Designing a nanobody against a Bacillus DUF4926 protein

A tyrosine one place from the end of the chain is the landmark of our site on the target, a DUF4926 domain-containing protein from Bacillus. The site also takes in several strands and a loop rich in glutamate.

Target sequence: MKFEQYETVVLIEDDPTEDLKKGEVGTVVMIFTEPEEAYEVEFVDEEGKTKVQKAFLPEKLKKYL

The binder is a nanobody of 125 residues, with three variable loops, CDR1 to CDR3, on a framework.

Starting sequence: DVQLVESGGGLVNPGGSLRLSCAASGRILRFATMGWFRQAPGKEREFVVAITSGGKTYDAVSLEGRFTISRDNAKNTVYLQINSLRPEDTAVYYCASSVGRIYDGELREETVNYWGQGTLVTVSS

Here is the predicted structure of the unmutated complex.
């Protein structure tokens, strides 16, 4: 697995369907292995509320360093 | 890597005040909720206070407003002001950062991505 649960990750490209930009930082909240490896990532707004939570393929993400 | 380094702990008299600092590396303060937890001897670590990237604050109701969090993004630092100190406030205080959501007005420990090493506050009895 490329990422662990609760790991901090970064989008490496825009996701215009959710109005997310390259460089947005989120948290892995769930890991899926079927039908293929995917990561549920939660992005929160400036008030600490969820603005987007959805699955991403591993190639859309990188670790926050 | 993200590193959080607390400072400002020490021995204080009851009724006194103390300001703790948490210096963060990187740009975590731009997007993370920052918070403080504490762990008294023999007890579980508990939520104290948090401040979101937008500046909204959340505090544990049981602490009755004696704990105030603030942030200075230019210095990449978060502060905890502790007033009216009591012996039961004796604990190791931990700086925390999370990109997870606030649940029920609190930053939940399981959503914390990075912890500091802790700084000891001792309130004499």
């Amino acid at each position: 697995m490329k990422f662990e649960q609760y790991e901090t990750v970064v989008l490496i490209e825009d996701d215009p369907t959710e109005d997310l930009k390259k460089g947005e930082v989120g948290t892995v909240v769930m890991i899926f292995t079927e039908p293929e490896e995917a990561y549920e990532v939660e992005f929160v707004d400036e008030e600490g509320k969820t603005k987007v939570q959805k699955a991403f393929l591993p190639e859309k993400l990188k670790k926050y360093l | 890597d993200v590193q959080l380094v607390e400072s400002g702990g020490g021995l204080v008299n009851p009724g006194g005040s103390l300001r703790l600092s948490c210096a963060a590396s990187g740009r975590i303060l731009r997007f993370a909720t920052m918070g403080w937890f504490r762990q008294a001897p023999g007890k579980e670590r508990e939520f104290v206070v948090a401040i979101t990237s937008g500046g909204k604050t959340y505090d544990a109701v049981s602490l009755e407003g004696r704990f105030t969090i603030s942030r200075d993004n230019a210095k990449n630092t978060v502060y905890l002001q502790i007033n009216s100190l009591r012996p039961e406030d004796t604990a190791v205080y931990y700086c925390a950062s999370s990109v997870g959501r606030i649940y029920d007005g609190e930053l939940r420990e399981e959503t914390v991505n990075y912890w500091g090493q802790g700084t000891l506050v001792t309130v004499s009895s």

Numbering is sequential along each chain, with no antibody scheme. Every structure and binding outcome here is a prediction, with no affinity measurement behind it. Each trial mutates the best design so far, the incumbent, and is compared with it. The first incumbent is the starting design, which has no reliably modelled position on the target.

Trial 1. Once asparagine 113 in CDR3 is changed to alanine, the binder is predicted to grip the target more tightly than the incumbent does. A credible complex now appears, with Ala113 just brushing the target's Thr8. So light a contact hardly explains the gain, though removing a polar amide may let the loop settle against the strands. This variant becomes the incumbent.

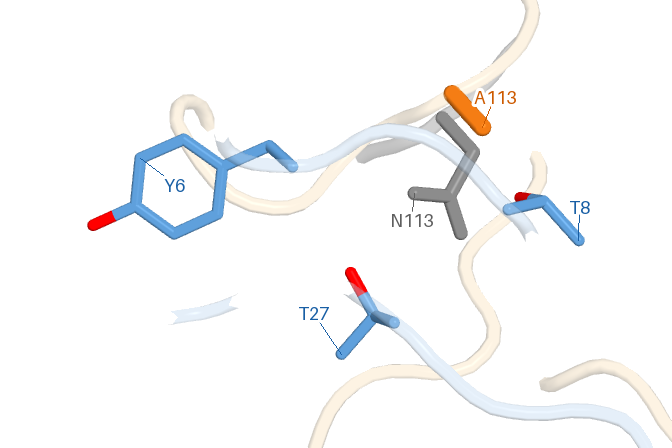
Asparagine 113 to alanine, with the old side chain in gray, the new in orange and the target's Tyr6, Thr8 and Thr27 in blue. Here and below, any dashes link polar atoms that lie close in one sampled model; a bond that most other predictions lack is treated as absent in the text.

Trial 2. The next variant takes arginine 27 to glycine and phenylalanine 31 to leucine in CDR1, and glycine 100 to leucine and glutamate 110 to leucine in CDR3. It is predicted to be much the weaker binder, with no dependable placement. In the incumbent, Phe31 lies against the target's Val25 and Tyr64, Arg27 grazes Tyr64, and Glu110 rests on Tyr6. Gly100 skims the target's Thr27, Glu42 and Val44. Losing an aromatic ring or crowding the glycine's space could each do harm, but we cannot separate them.

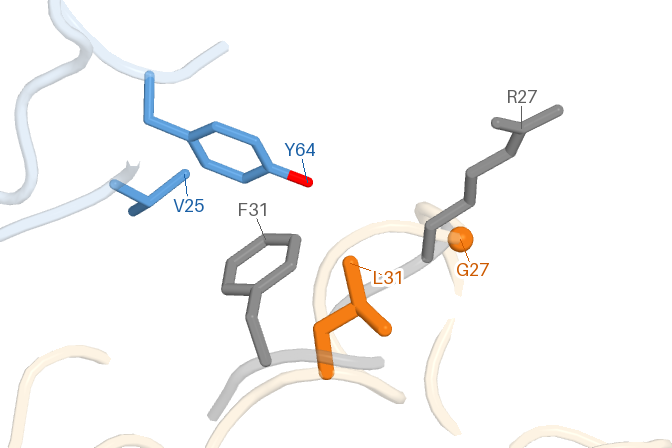
Phenylalanine 31 to leucine and arginine 27 to glycine, laid onto the earlier pose beside the target's Val25 and Tyr64.

Trial 3. Consider isoleucine 28 to tyrosine in CDR1, threonine 52 to asparagine and glycine 54 to arginine in CDR2, and valine 99 to lysine in CDR3. Together they severely impair predicted binding, and no convincing complex remains. The incumbent's Ile28 leans on the target's Tyr64, while Thr52 and Gly54 hydrogen-bond to the backbone of its Glu46. Val99 covers the target's Thr8, Val25, Gly26 and Thr27. That uncharged patch seems a poor home for lysine, although any of the mutations could be responsible.

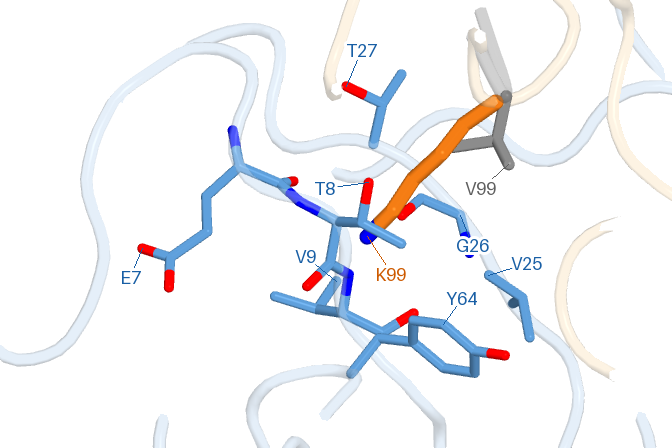
Valine 99 to lysine, laid onto the earlier pose near the target's Thr8, Val25, Gly26 and Thr27.

Trial 4. Carrying threonine 52 to methionine and serine 53 to aspartate in CDR2, with isoleucine 102 to glutamine and threonine 111 to phenylalanine in CDR3, the binder is expected to attach far less firmly. Its placement becomes uncertain. Methionine lacks the hydroxyl that Thr52 offers the target's backbone, and Asp53 adds negative charge where serine grazed the target's Glu46. Ile102 and Thr111, which sat against the target's Gly48 and Tyr6, change too, so the cause stays open.

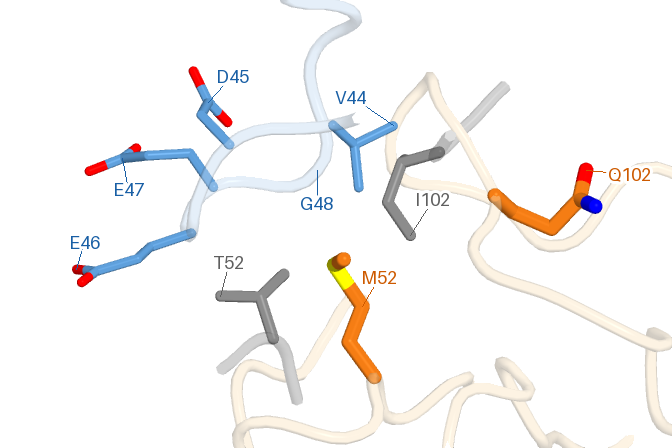
Threonine 52 to methionine and isoleucine 102 to glutamine, with the target's Val44 through Gly48.

Trial 5. With threonine 52 to serine, valine 99 to isoleucine, arginine 101 to methionine and isoleucine 102 to leucine, predicted binding worsens sharply. No trustworthy pose survives. Most of these swaps are conservative, but the one at CDR3 position 101 removes the charge behind a salt bridge to the target's Glu42. That is a natural suspect, though small changes of shape at the other positions may matter as much.

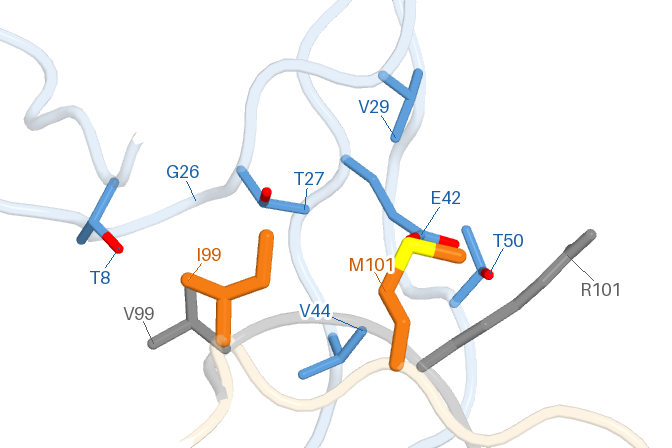
Valine 99 to isoleucine and arginine 101 to methionine, laid onto the earlier pose near the target's Thr8, Thr27 and Glu42.

Trial 6. Threonine 52 to aspartate, on its own, is expected to lower affinity greatly. The complex loses its defined arrangement. Thr52 hydrogen-bonds to the backbone of the target's Glu46 and nestles against Glu47. The likely lesson is that this spot suits a hydroxyl on a small, branched side chain, a combination that no replacement so far preserves. Aspartate also puts a negative charge beside two glutamates.

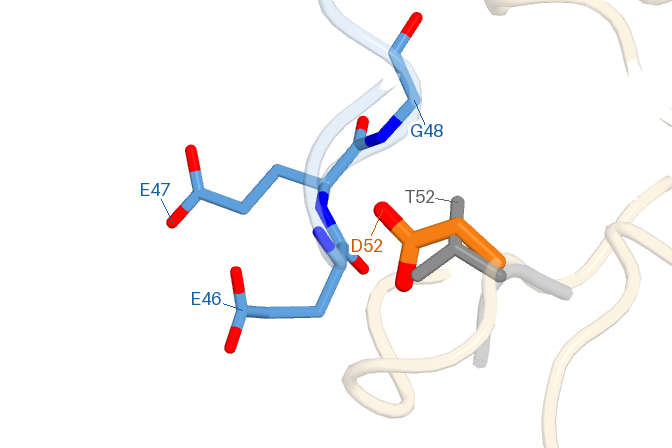
Threonine 52 to aspartate, laid onto the earlier pose beside the target's Glu46, Glu47 and Gly48.

Trial 7. Once isoleucine 28 becomes leucine, the binder is predicted to grip about as tightly as the incumbent does. Ile28 presses against the target's Tyr64, whereas leucine, branched farther from the backbone, only brushes it. This CDR1 contact apparently can loosen at little cost. The incumbent stays.

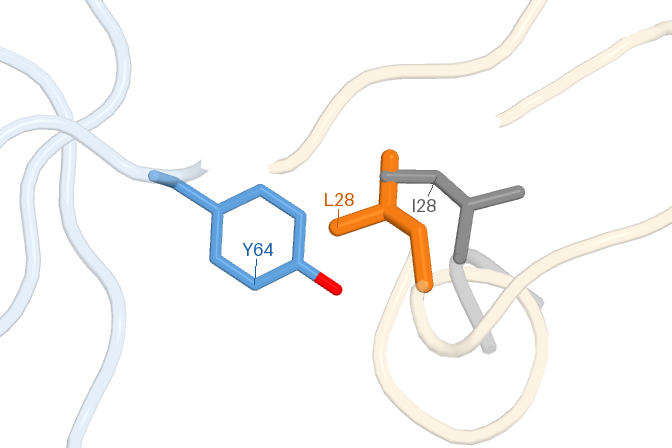
Isoleucine 28 to leucine beside the target's Tyr64.

Trial 8. The glycine 100 to isoleucine variant is modelled as a far weaker binder, with no settled position on the target. Gly100 lies close to the target's Thr27, Glu42 and Val44 without needing room for a side chain. A bulky replacement probably does not fit there, or forces CDR3 into another shape.

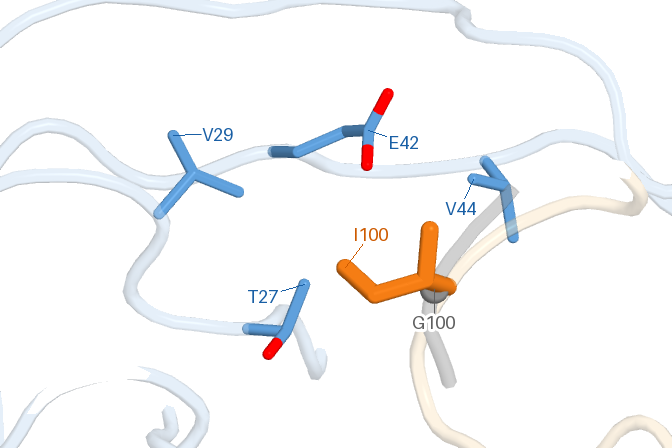
Glycine 100 to isoleucine, laid onto the earlier pose among the target's Thr27, Val29, Glu42 and Val44.

Trial 9. Take isoleucine 28 to valine, which barely moves predicted binding. The shorter side chain keeps no consistent contact with the target, so the packing against Tyr64 is gone. As with leucine, we infer that this contact contributes little. The incumbent is unchanged.

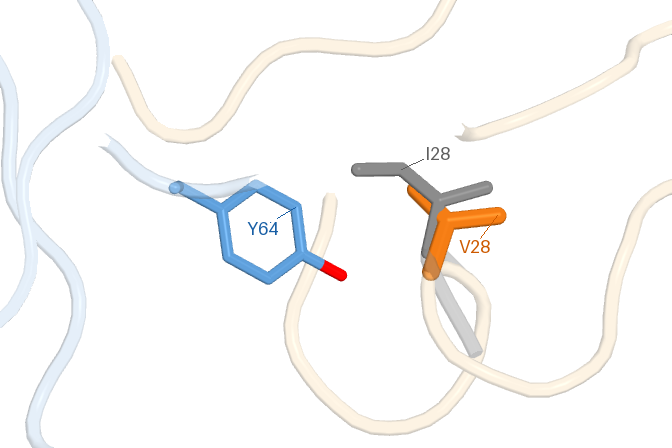
Isoleucine 28 to valine near the target's Tyr64.

Trial 10. Carrying glycine 100 to serine, the binder is expected to attach with roughly equal firmness. Where glycine made only glancing contact, Ser100 sits against the target's Thr27, bonds to it through its own backbone, and hydrogen-bonds to Glu42. A small side chain appears to fit, but the new bonds bring no clear gain, perhaps because they replace bonds to water. Gly100 is retained.

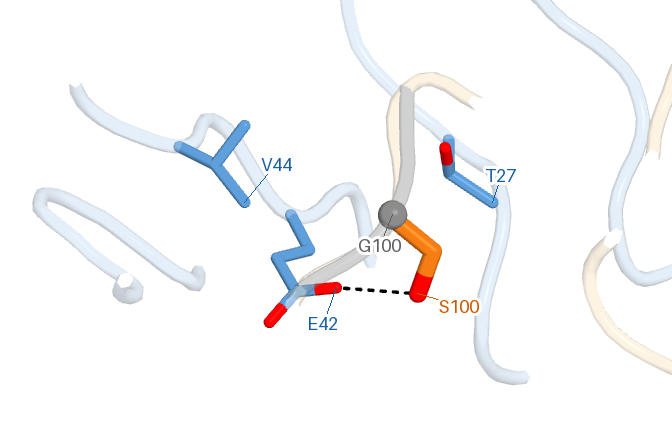
Glycine 100 to serine with the target's Thr27, Glu42 and Val44.

Trial 11. With serine 53 to arginine, predicted binding holds. Serine only skims the target's Glu46, while arginine lies along Asp45 and Glu46 and hydrogen-bonds to the backbone of Val44. It also comes near the target's Lys51, and repulsion between these like charges may cancel the benefit. Ser53 stays.

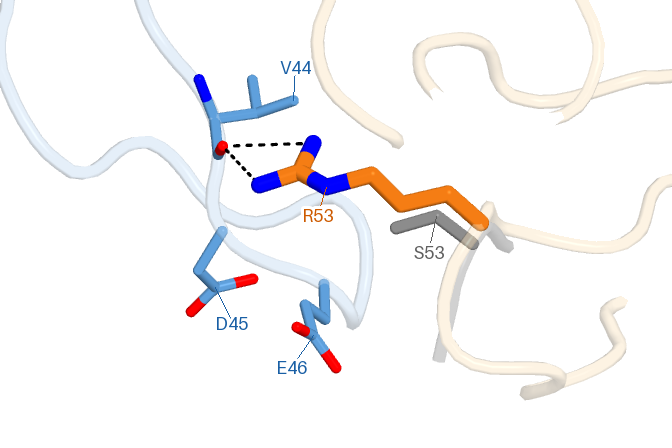
Serine 53 to arginine beside the target's Val44, Asp45 and Glu46.

Trial 12. Combining serine 53 to glycine, glycine 54 to tyrosine, arginine 101 to leucine and isoleucine 102 to threonine is expected to lower affinity steeply. The binder no longer docks convincingly. In the incumbent, Gly54 and Ile102 pair backbone to backbone with the target's Glu46 and Gly48, and new side chains could disturb that geometry. Leucine also gives up the salt bridge from Arg101 to the target's Glu42. These effects cannot be told apart here.

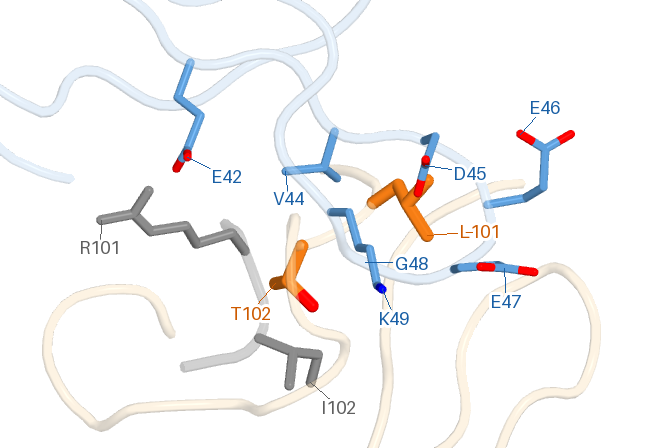
Arginine 101 to leucine and isoleucine 102 to threonine, laid onto the earlier pose with the target's Glu42 and Val44 through Lys49.

Trial 13. Once arginine 27 to lysine and isoleucine 28 to leucine are made in CDR1, with aspartate 104 to asparagine and threonine 111 to valine in CDR3, the binder is predicted to grip more tightly. Val111 rests on the target's Tyr6 as threonine did, and a methyl in place of a hydroxyl may suit the ring. Asn104, like the aspartate, has no lasting contact, but it removes a negative charge from a binder facing an acidic target. Lys27 loses a faint contact with the target's Tyr64, Leu28 only grazes that ring, and Val99 comes off the target's Thr8. The contacts do not explain the gain, and no single mutation can claim it. All four enter the new incumbent.

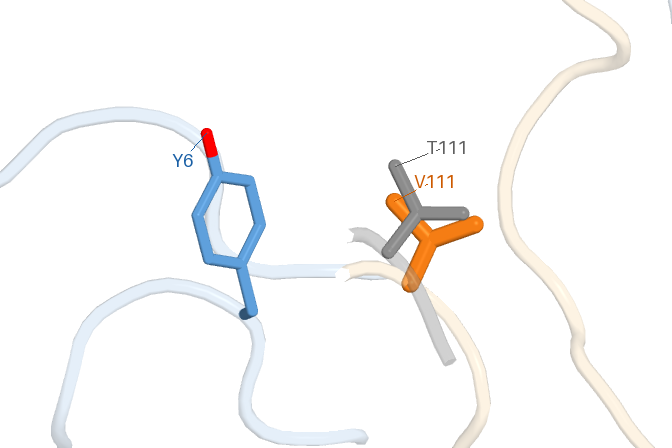
Threonine 111 to valine beside the target's Tyr6.

Trial 14. This variant has glycine 54 to asparagine and tyrosine 58 to arginine in CDR2, and glycine 100 to lysine and valine 111 to alanine in CDR3. It is computed to be much the weaker binder and finds no reliable pose. Tyr58 had hydrogen-bonded to the backbone of the target's Glu47, and Gly54 to that of Glu46. Alanine offers the target's Tyr6 less surface than valine does. Lysine at position 100 recalls the trouble with isoleucine, but is only one possible cause.

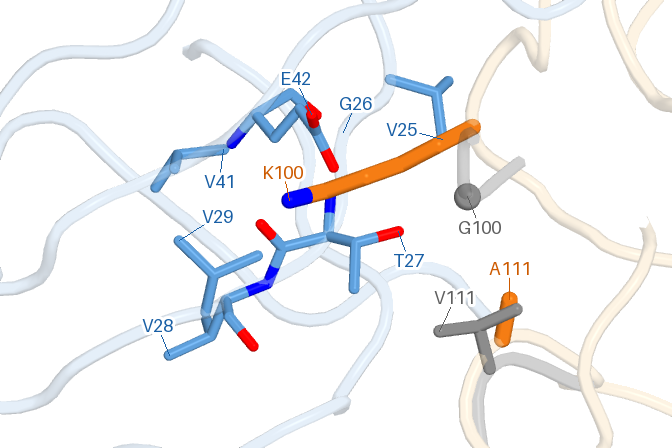
Glycine 100 to lysine and valine 111 to alanine, laid onto the earlier pose with the target's Val25 through Val29 and Glu42.

Trial 15. Now look at glycine 100 to arginine alone, which badly impairs predicted binding. Gly100 lightly touches the target's Thr27 and Val44, and with arginine no credible complex forms, even though the target's Glu42 offers an opposite charge nearby. Size seems the best explanation: serine is tolerated, whereas every variant with leucine, isoleucine, lysine or arginine here loses its pose.

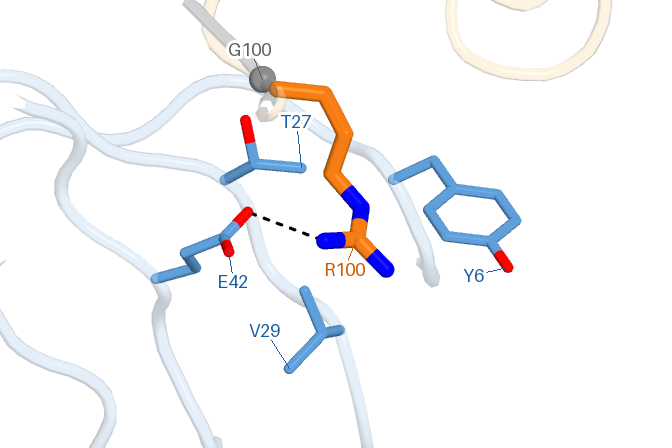
Glycine 100 to arginine with the target's Tyr6, Thr27, Val29 and Glu42.

Trial 16. Carrying tyrosine 114 to valine in CDR3, the binder is expected to attach more firmly. Tyr114 lay against the target's Tyr64, while valine just reaches Leu65. Meanwhile the binder's framework residue Val2 gains contact with Leu65. Removing the large ring may let these nonpolar side chains meet at the end of the target's chain. This variant takes over as incumbent.

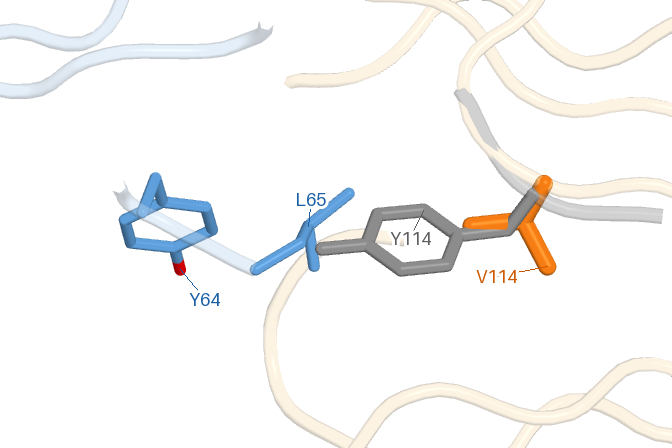
Tyrosine 114 to valine near the target's Tyr64 and Leu65.

Trial 17. With isoleucine 102 to serine, predicted binding worsens greatly, and the pose becomes unreliable. Ile102 both lies against the target's Gly48 and shares a backbone hydrogen bond with it. Serine could in principle make the same bond, so the isoleucine side chain probably matters, by covering the glycine or shaping CDR3. Variants with glutamine, leucine or threonine here also fared badly, though alongside other mutations.

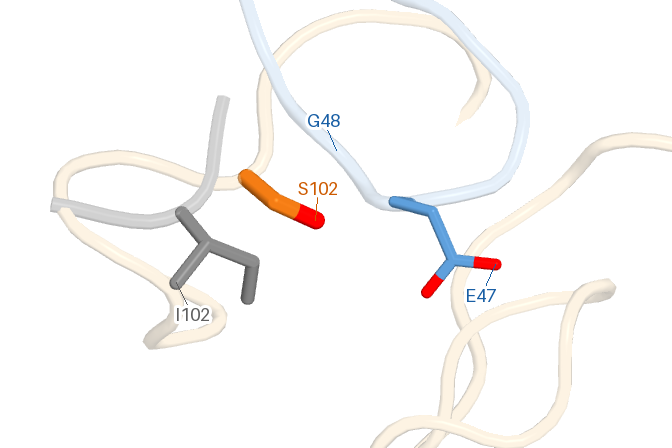
Isoleucine 102 to serine beside the target's Glu47 and Gly48.

Trial 18. Tyrosine 58 to glutamine is expected to lower affinity, though a modelled complex persists. Tyr58 hydrogen-bonds to the backbone of the target's Glu47, and the shorter, more flexible glutamine holds no stable contact. Elsewhere, the binder's Phe31 moves from the target's Val25 and Tyr64 to Asp45, the binder's Leu29 takes its place, and Val2 leaves the target's Leu65. The tyrosine's bond may therefore help position the whole nanobody. Tyr58 is kept.

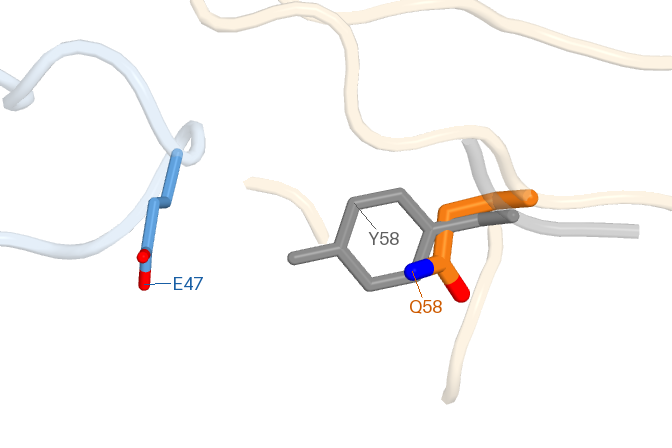
Tyrosine 58 to glutamine near the target's Glu47.

The best design overall is the incumbent from trial 16, carrying Lys27, Leu28, Asn104, Val111, Ala113 and Val114. It is predicted to bind far better than the start, although confidence in its interface is only moderate.

Final sequence: DVQLVESGGGLVNPGGSLRLSCAASGKLLRFATMGWFRQAPGKEREFVVAITSGGKTYDAVSLEGRFTISRDNAKNTVYLQINSLRPEDTAVYYCASSVGRIYNGELREEVVAVWGQGTLVTVSS

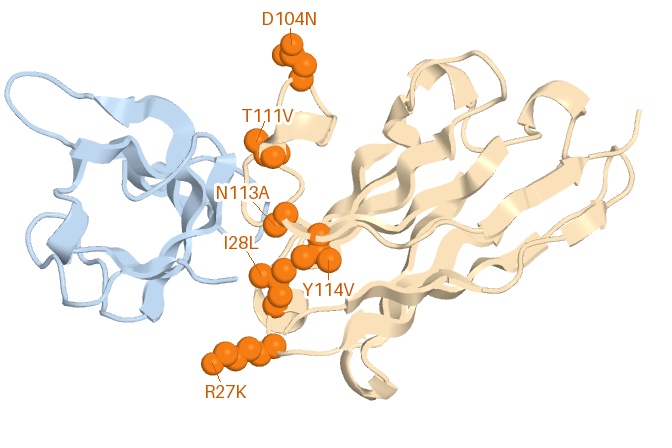
The final complex, with the target in pale blue, the binder in pale orange and the side chains that differ from the start as orange spheres.

What does this target want? The predictions favor a binder that holds the backbone of its Glu46 to Gly48 loop through Thr52, Gly54, Tyr58 and Ile102. Single mutations support threonine's compact hydroxyl-bearing side chain at 52, tyrosine's reach at 58 and isoleucine's nonpolar bulk at 102. The binder's Lys56 also lies on the target's Glu47, though close to the like charge of Lys49.

Elsewhere, the favored design sets Arg101 against the target's Glu42, Val99 on Val25 and Gly26, Phe31 on Val25 and Tyr64, Glu110 and Val111 on Tyr6, and Val2 on Leu65. None of these binder positions is tested alone, so this pattern of a salt bridge amid largely nonpolar packing is less certain.

The predictions also favor alanine over asparagine at 113, valine over tyrosine at 114, and glycine or serine at 100, while positions 28 and 53 allow some variation. They argue against bulk at 100, aspartate at 52, serine at 102 and glutamine at 58, and against assuming that extra contacts alone make a better design.